# Nanobody variants against a cupin family protein

The target is a quercetin dioxygenase-like cupin family protein from Actinomycetes.

Target sequence: MTDRMSPLDLRTAVGELMARAAAAGGRASRVVHAAPDHGFTQLLLALVADRELSDHENPGEALLHILSGRVRLTAGVDEWELLADQHLVIPRRRHRLLALEDSTVLLTIVKGRS

Starting nanobody, numbered sequentially along the chain: QLQLVESGGGLVQAGGSLRLSCTASGSAKMMGWFRQGPGKEREFVAQIDLSTGRIYYADSVKGRFTISRDNAKNTLYLQMNSLKSEDTAVYYCAARSADRSSSLFVWGKGTRVTVSS

This is the structural model for those sequences.
């Protein structure tokens, strides 16, 4: 229960992150939480409209929460369009994420045994 | 065709103030300021999301810098107070066009701010 960190205001953090994305080729990310002992990573991701993360596969469970905007997740023939405050457990196979408009998301990756 | 014209840079003593201006020639959905100090990468300073009205500041400038906008003149201001030597940089106005096909920042030419100790 010891918490030495000040609360992070995600709404404020993603605004700055979107500015970084727009200055750096359309994409930016920020680690919110990662520790060797915890087994999970959380990061914020900003994508300007029409940018995407290329096909990849996560090593464990991954959770996608949309903070703003609209995205399309594609895995094979399956597609999901997601809006703010929607959440999806990401399929455990190759997928890509397309920003249909300026979008910010919170990604949580729960690594298995590392 | 979004164009940005900055002004207001100059030499100022530490603890002093300056106000930067940036006038845009077209519609923007986001406007802001970045800066680049000697030998450093360009870094975010402040921005306003014009669709929501939300304003964002880098931690290094919170409480000292204030962004504001005159919508009638399509002009963004950056009021810089309590200036420090580490604020010395070329300050760039940046804007994102409301046109969806132009997703990245368009940049002004920059205005130099020098803070002497």
């Amino acid at each position: 229960m010891t918490d030495r960190m000040s609360p992070l205001d995600l709404r404020t953090a993603v605004g700055e992150l979107m500015a970084r994305a727009a200055a750096a080729g359309g994409r930016a990310s920020r680690v919110v939480h990662a520790a060797p002992d915890h087994g999970f990573t959380q990061l914020l991701l900003a994508l300007v409209a029409d940018r995407e993360l290329s096909d990849h596969e996560n090593p464990g469970e991954a959770l996608l929460h949309i903070l703003s905007g609209r995205v399309r997740l594609t895995a094979g023939v399956d597609e999901w369009e997601l809006l703010a405050d929607q959440h999806l457990v990401i399929p455990r196979r190759r997928h890509r994420l397309l920003a249909l408009e300026d979008s910010t998301v919170l990604l949580t990756i729960v690594k298995g045994r590392s | 065709q979004l164009q940005l014209v900055e002004s207001g840079g100059g030499l100022v003593q530490a603890g002093g103030s300056l106000r930067l201006s940036c006038t845009a020639s077209g519609s923007a959905k986001m406007m802001g300021w970045f800066r680049q100090g000697p030998g450093k990468e360009r870094e975010f300073v402040a921005q306003i999301d014009l669709s929501t009205g939300r304003i964002y500041y880098a931690d290094s400038v919170k409480g000292r810098f204030t962004i504001s906008r005159d919508n009638a003149k399509n002009t963004l201001y950056l009021q810089m107070n309590s200036l420090k030597s580490e604020d010395t940089a070329v300050y760039y106005c940046a804007a994102r066009s409301a046109d969806r096909s132009s997703s990245l920042f368009v940049w002004g030419k920059g205005t130099r701010v020098t803070v002497s100790s």

Every structure and outcome here is a computed prediction, and none has been measured.

## Step 1: Serine in place of Tyr56, lysine in place of Arg96

Q: What do you predict these edits do to target engagement?

A: Predicted engagement is far weaker than for the starting design. Binder Tyr56, just past CDR2, lies against Thr12 and Gly15 on a target helix. Arg96, in CDR3, touches target Ala22 and Val48 and forms a salt bridge with target Asp102. The variant cannot be placed reliably. Serine lacks the broad ring, and lysine keeps the charge without arginine's flat, branched tip, so either could be responsible.

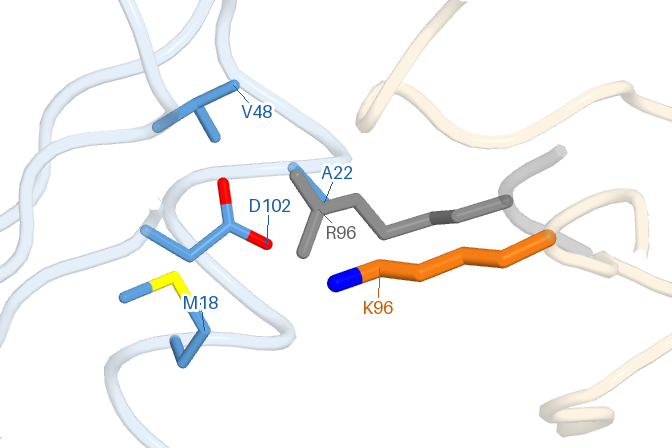
Lysine (new, orange) in place of Arg96 (old, gray), with target Met18, Ala22, Val48 and Asp102 in blue. Each close-up shows one of several predicted models, with close polar atoms joined by dashes; the text goes by what most predictions agree on, which may be fewer bonds.

## Step 2: Serine in place of Tyr56, tyrosine in place of Leu104

Q: Before this pair goes on the order sheet, does it hurt binding?

A: Yes, predicted binding suffers. Leu104 in CDR3 rests on the target's helical Ala22 and on Gly25 in the following loop. With that side chain enlarged and the ring at binder position 56 removed, the binding geometry becomes uncertain. The two effects cannot be separated.

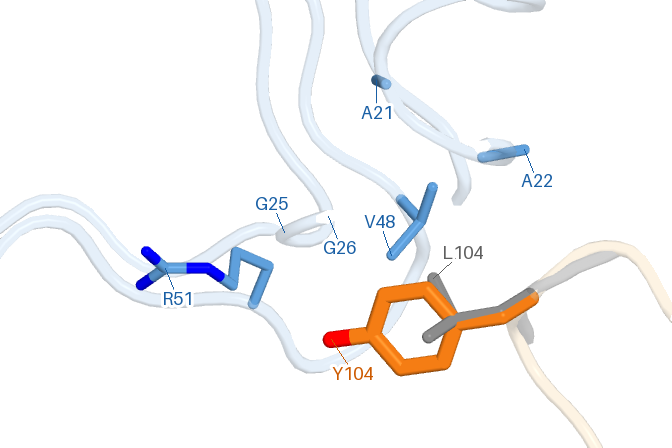
Tyrosine in place of Leu104, with target Ala22, Gly25, Gly26 and Val48.

## Step 3: Arginine in place of Lys29, tryptophan in place of Phe105

Q: Does this variant hold the target more firmly than the best design so far?

A: No, it is predicted to hold less firmly. Lys29 in CDR1 pairs with target Asp102. Phe105 in CDR3 covers target Ala19, Ala22 and Ala23 and shares a backbone hydrogen bond with Ala22. Both edits preserve chemical class, yet no dependable complex emerges. Tryptophan may be too large for the alanine patch, though the arginine could also contribute.

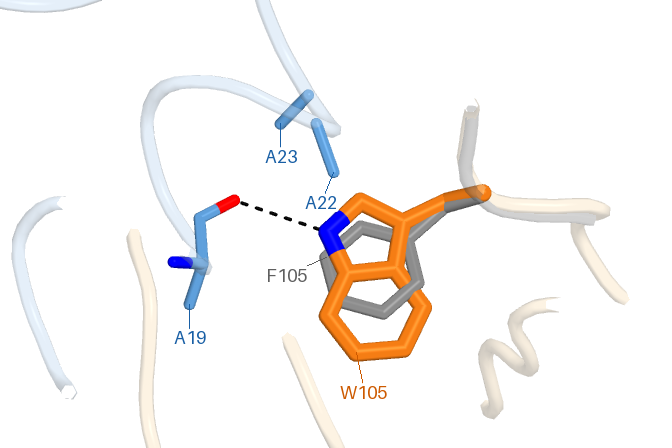
Tryptophan in place of Phe105, with target Ala19, Ala22 and Ala23.

## Step 4: Tryptophan in place of Arg96

Q: Is the nanobody a worse binder after this edit than the best design so far?

A: Yes, it is predicted to bind far worse, and its position on the target is unresolved. This edit isolates binder position 96. Tryptophan offers plenty of surface for target Ala22 and Val48 but cannot form the salt bridge to Asp102, so lost charge, added bulk or both probably explain the drop.

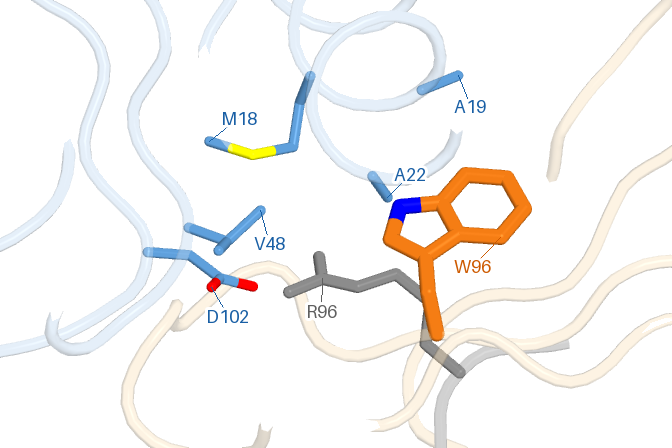
Tryptophan in place of Arg96, laid onto the earlier design's pose, with target Ala22, Val48 and Asp102.

## Step 5: Asparagine in place of Ser102, glycine in place of Ser103

Q: If you tried these CDR3 edits, what outcome would you anticipate?

A: A large predicted improvement, and both are carried forward. Binder Ser102 has no lasting contact, whereas asparagine makes a backbone hydrogen bond to Arg51 on a target strand. Binder Ser103 touches target Val48 and hydrogen bonds to the backbone of Ala49, while glycine only grazes Ala22 and Val48. Glycine's flexibility may let its neighbor reach the strand, but neither edit can be credited alone.

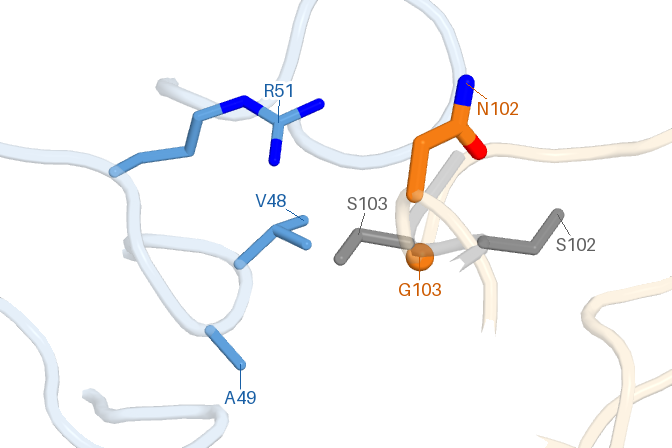
Glycine in place of Ser103 and asparagine in place of Ser102, with target Val48, Ala49 and Arg51.

## Step 6: Lysine in place of Arg96, tyrosine in place of Leu104

Q: What consequence do you predict for target engagement?

A: Engagement is expected to be much weaker. In the best design so far, Arg96 bridges to target Asp102 and Leu104 meets target Ala22 and Gly25. The variant has no trustworthy placement. Lysine may reproduce arginine's geometry poorly, or tyrosine may fit badly at the helix end.

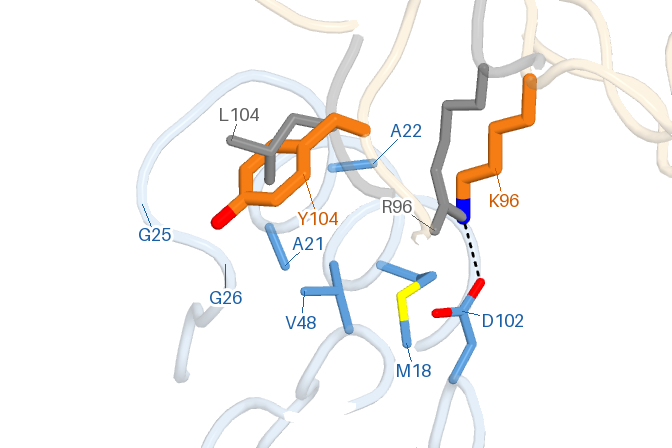
Tyrosine in place of Leu104 and lysine in place of Arg96, with target Ala22, Gly25, Val48 and Asp102.

## Step 7: Valine in place of Ala28, histidine in place of Arg54

Q: Would ordering the nanobody with these edits cost it any binding?

A: No, they are predicted to help, and both are kept. Neither alanine nor valine at position 28 in CDR1 touches the target consistently. Arg54 in CDR2 brushes target Arg11, while histidine makes no persistent contact. Removing a positive charge near another may ease repulsion, but the contacts themselves do not explain the gain.

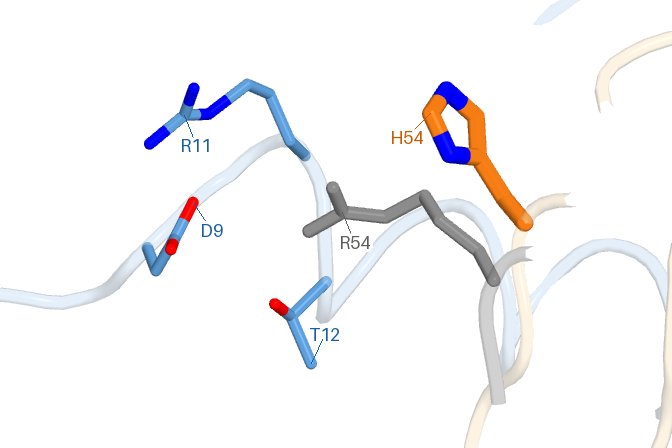
Histidine in place of Arg54, with target Asp9, Arg11 and Thr12.

## Step 8: Tyrosine in place of Leu104, isoleucine in place of Phe105

Q: Do these edits leave the target bound more firmly?

A: No, far less firmly in the prediction. Tyrosine keeps leucine's contact with target Gly25 but trades Ala22 for Gly26 and Val48. Isoleucine retains the backbone bond to target Ala22 and touches Ala22 and Ala23, yet misses Ala19, which the phenyl ring reaches. Binder Asn102 also loses its bond to target Arg51, suggesting that the disturbance spreads along CDR3.

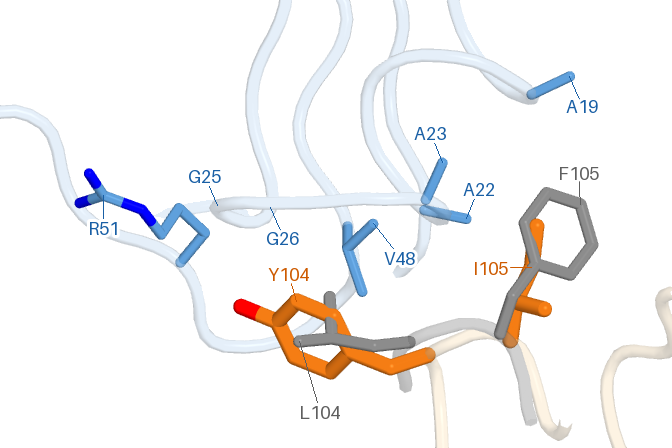
Tyrosine in place of Leu104 and isoleucine in place of Phe105, with target Ala19, Ala22, Gly25 and Arg51.

## Step 9: Glutamine in place of Arg100

Q: Does this variant bind worse than the best design so far?

A: No, it is predicted to bind better, and glutamine is carried forward. Arg100 in CDR3 forms a salt bridge with Asp50 on the target strand, while glutamine has no stable partner. Elsewhere, binder Met30 gains contact with target Met18 and Ala19, and binder Arg96 with target Val48. Giving up the bridge may let the nanobody settle more snugly.

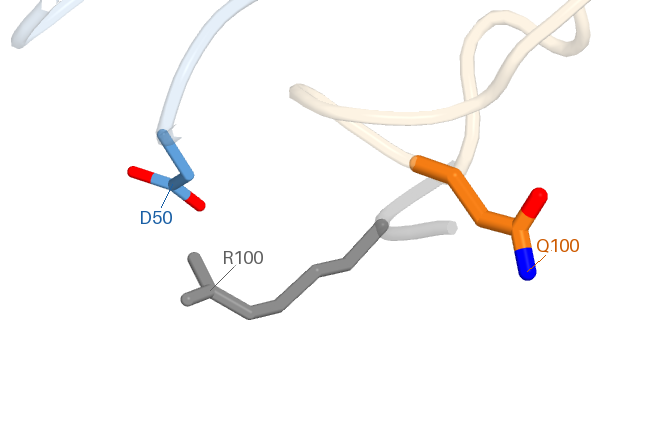
Glutamine in place of Arg100, with target Asp50.

## Step 10: Isoleucine in place of Leu104, threonine in place of Phe105

Q: What would you expect from trying these two together?

A: A steep decline in predicted binding, with no reliable arrangement of the complex. Leu104 now contacts target Ala22, Gly25 and Val48, and Phe105 spans the three helical alanines. Both replacements branch close to the backbone, which may distort the loop, and threonine is also small and polar for that nonpolar patch.

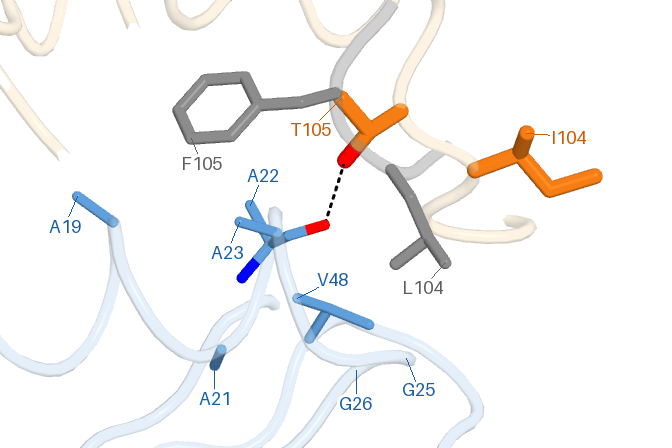
Isoleucine in place of Leu104 and threonine in place of Phe105, with target Ala19, Ala22, Ala23, Gly25 and Val48.

## Step 11: Phenylalanine in place of Ser101

Q: How do you predict target engagement responds?

A: Predicted engagement is about the same, so serine stays. Ser101 in CDR3 only skims target Ala49, Asp50 and Asp102, whereas phenylalanine lies against target Ala49, Asp50 and Glu101. The closer contact brings no clear benefit, perhaps because a nonpolar ring gains little beside two acidic residues.

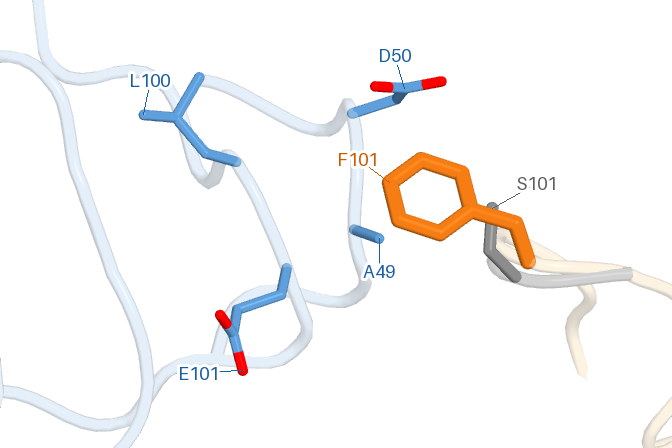
Phenylalanine in place of Ser101, with target Ala49, Asp50, Leu100 and Glu101.

## Step 12: Tyrosine in place of Arg96, leucine in place of Phe105

Q: Before I order this variant, do its edits hurt binding?

A: Yes, predicted binding suffers badly, and the nanobody sits differently on the target. Position 96 exchanges target Ala22, Val48 and the Asp102 salt bridge for Leu43. Position 105 leaves the alanine patch for target Val31 and Thr41. These new contacts probably reflect the loss of the original anchoring.

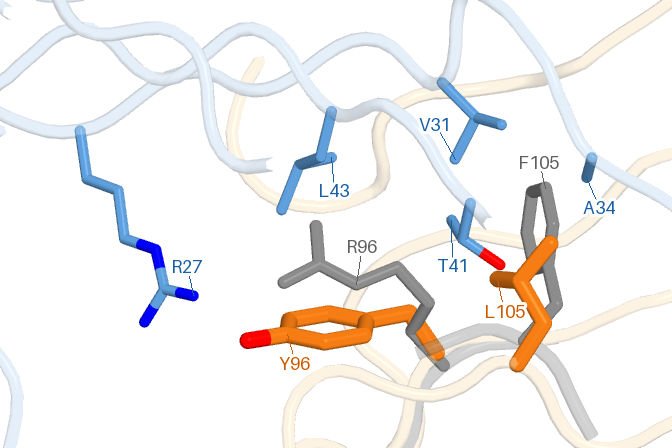
Leucine in place of Phe105 and tyrosine in place of Arg96, the old binder laid onto the new pose, with target Val31, Thr41 and Leu43.

## Step 13: Glutamate in place of Tyr56, isoleucine in place of Gly103

Q: Is the target held more firmly after these edits?

A: No, the modelled hold is far weaker, and the new contacts are uncertain. Glutamate replaces the ring over target Thr12 and Gly15 with a negative charge that target Glu16 might repel. Binder Gly103 only lightly touches target Val48, but isoleucine could crowd or stiffen that turn.

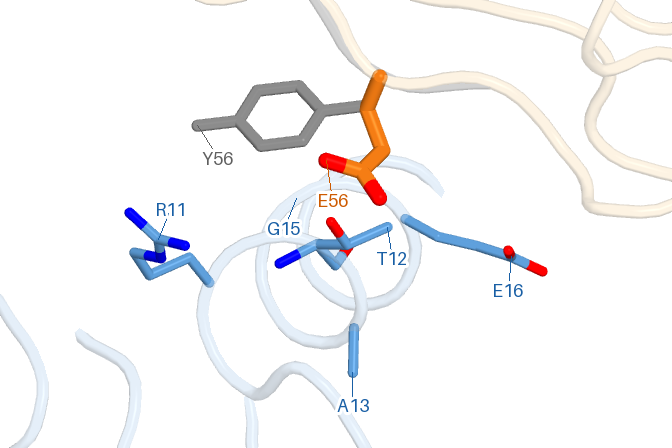
Glutamate in place of Tyr56, laid onto the earlier design's pose, with target Thr12, Gly15 and Glu16.

## Step 14: Tyrosine in place of Gln47, serine in place of Asn102

Q: Is this a poorer binder than the best design so far?

A: No, it is predicted to bind about the same, and neither edit is kept. At the edge of CDR2, tyrosine preserves glutamine's hydrogen bond to the backbone of target Gly15 and adds packing against Gly15 and Ala19, while binder Met30 loses Ala19. Serine drops asparagine's hydrogen bond to target Asp50 but retains contact with Ala49 and Asp50 and the backbone bond to Arg51. Gains and losses may cancel.

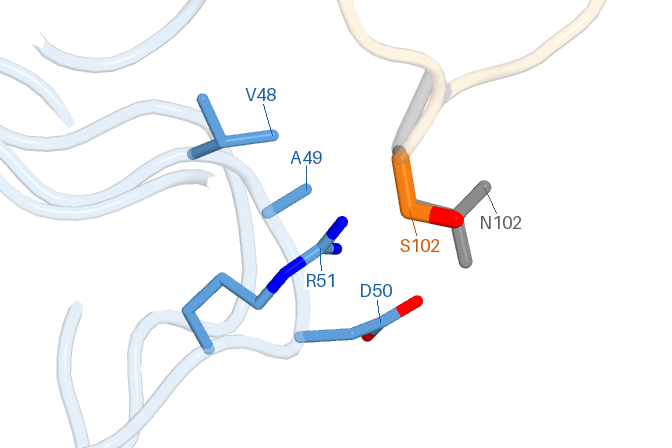
Serine in place of Asn102, with target Val48, Ala49, Asp50 and Arg51.

## Step 15: Glycine in place of Tyr56, aspartate in place of Phe105

Q: What outcome for binding would you anticipate from this pair?

A: A large predicted decline, leaving no credible binding mode. Two rings that cover the target helix disappear, one from Thr12 and Gly15 and the other from Ala19, Ala22 and Ala23. Glycine supplies no side chain, and aspartate's charge is probably costly to bury against methyl groups.

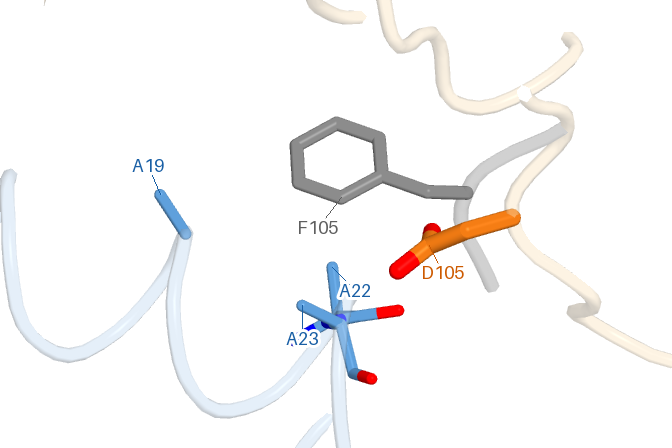
Aspartate in place of Phe105, laid onto the earlier design's pose, with target Ala19, Ala22 and Ala23.

## Step 16: Tyrosine in place of Gln47, arginine in place of His54

Q: What is your prediction for engagement with these edits?

A: Essentially no change is predicted, and the best design so far stands. Tyrosine again keeps the bond to target Gly15 and leans on Gly15 and Ala19, as binder Met30 loses Ala19. Arginine, unlike histidine, rests against target Arg11. Its return without a net penalty cautions against crediting step 7 to histidine alone.

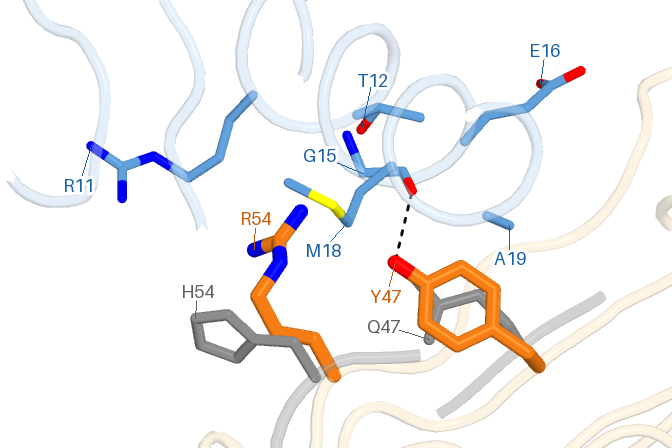
Tyrosine in place of Gln47 and arginine in place of His54, with target Arg11, Gly15 and Ala19.

## Step 17: Leucine in place of Tyr56, tyrosine in place of Arg96

Q: If these edits go on the order sheet, does binding suffer?

A: Yes, severely according to the prediction, which cannot settle where the nanobody sits. Leucine is hydrophobic but lacks a flat face to lay over target Thr12 and Gly15. Tyrosine cannot replace arginine's charge pairing with target Asp102. Either loss may contribute.

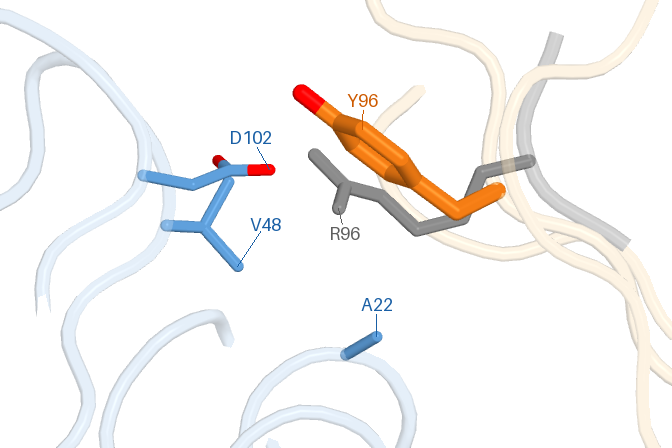
Tyrosine in place of Arg96, laid onto the earlier design's pose, with target Ala22, Val48 and Asp102.

## Step 18: Phenylalanine in place of Arg96

Q: Does this edit give a firmer grip than the best design so far has?

A: No, the predicted grip is far weaker, with no well-defined complex. Phenylalanine could in principle cover target Ala22 and Val48, but it offers Asp102 neither charge nor hydrogen bonds. Like tryptophan in step 4, it suggests that aromatic bulk cannot do arginine's job here.

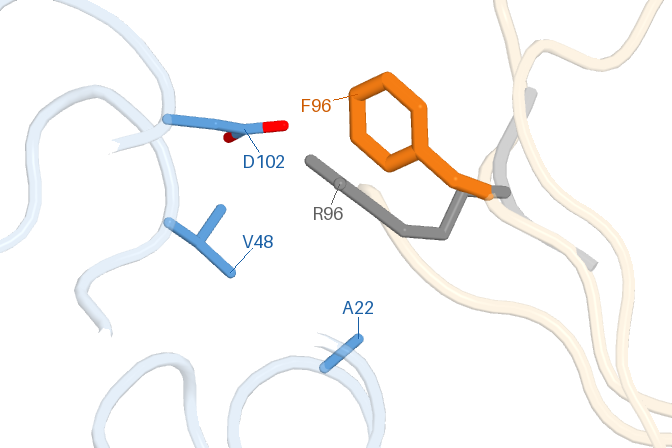
Phenylalanine in place of Arg96, laid onto the earlier design's pose, with target Ala22, Val48 and Asp102.

## The best design overall

The design from step 9 ranks highest, with a confidently modelled interface and far better predicted binding than the start. Its accumulated edits give it Val28, His54, Gln100, Asn102 and Gly103.

Final sequence: QLQLVESGGGLVQAGGSLRLSCTASGSVKMMGWFRQGPGKEREFVAQIDLSTGHIYYADSVKGRFTISRDNAKNTLYLQMNSLKSEDTAVYYCAARSADQSNGLFVWGKGTRVTVSS

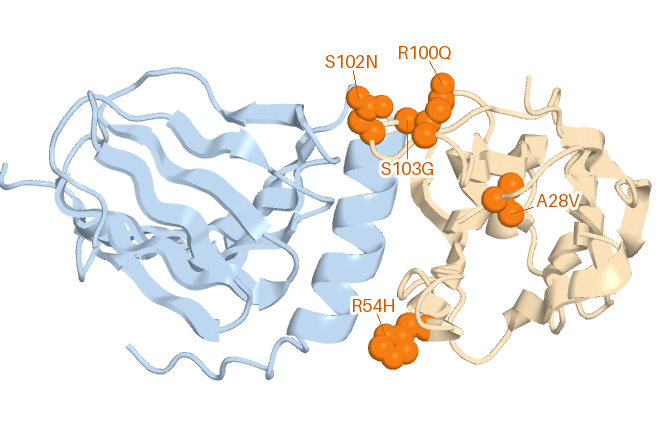
The whole final complex, with the target pale blue, the binder pale orange and side chains that differ from the start as orange spheres.

## What this target wants from a binder

The predictions favor broad side chains over the small residues of the target helix. Binder Tyr56 covers Thr12 and Gly15, and binder Phe105 covers Ala19, Ala22 and Ala23, supported by the binder's Met30, Phe34, Phe44 and Trp107. Leucine at 104 suits the surface formed by target Ala22, Gly25 and Val48. Positions 56, 104 and 105 change only in paired edits, so their individual needs are inferred.

The clearest preference is for arginine at binder position 96, which combines packing with a salt bridge to target Asp102. Asn102 with Gly103 in the binder is also favored, reaching the target strand at Asp50 and Arg51. Binder positions 47, 54 and 101 appear more tolerant, and glutamine is preferred to arginine at 100 despite the lost salt bridge.

The predictions argue against aromatic residues at 96, against stripping the rings from 56 or 105, and against reshaping the side chains at 104 and 105, even with seemingly conservative replacements.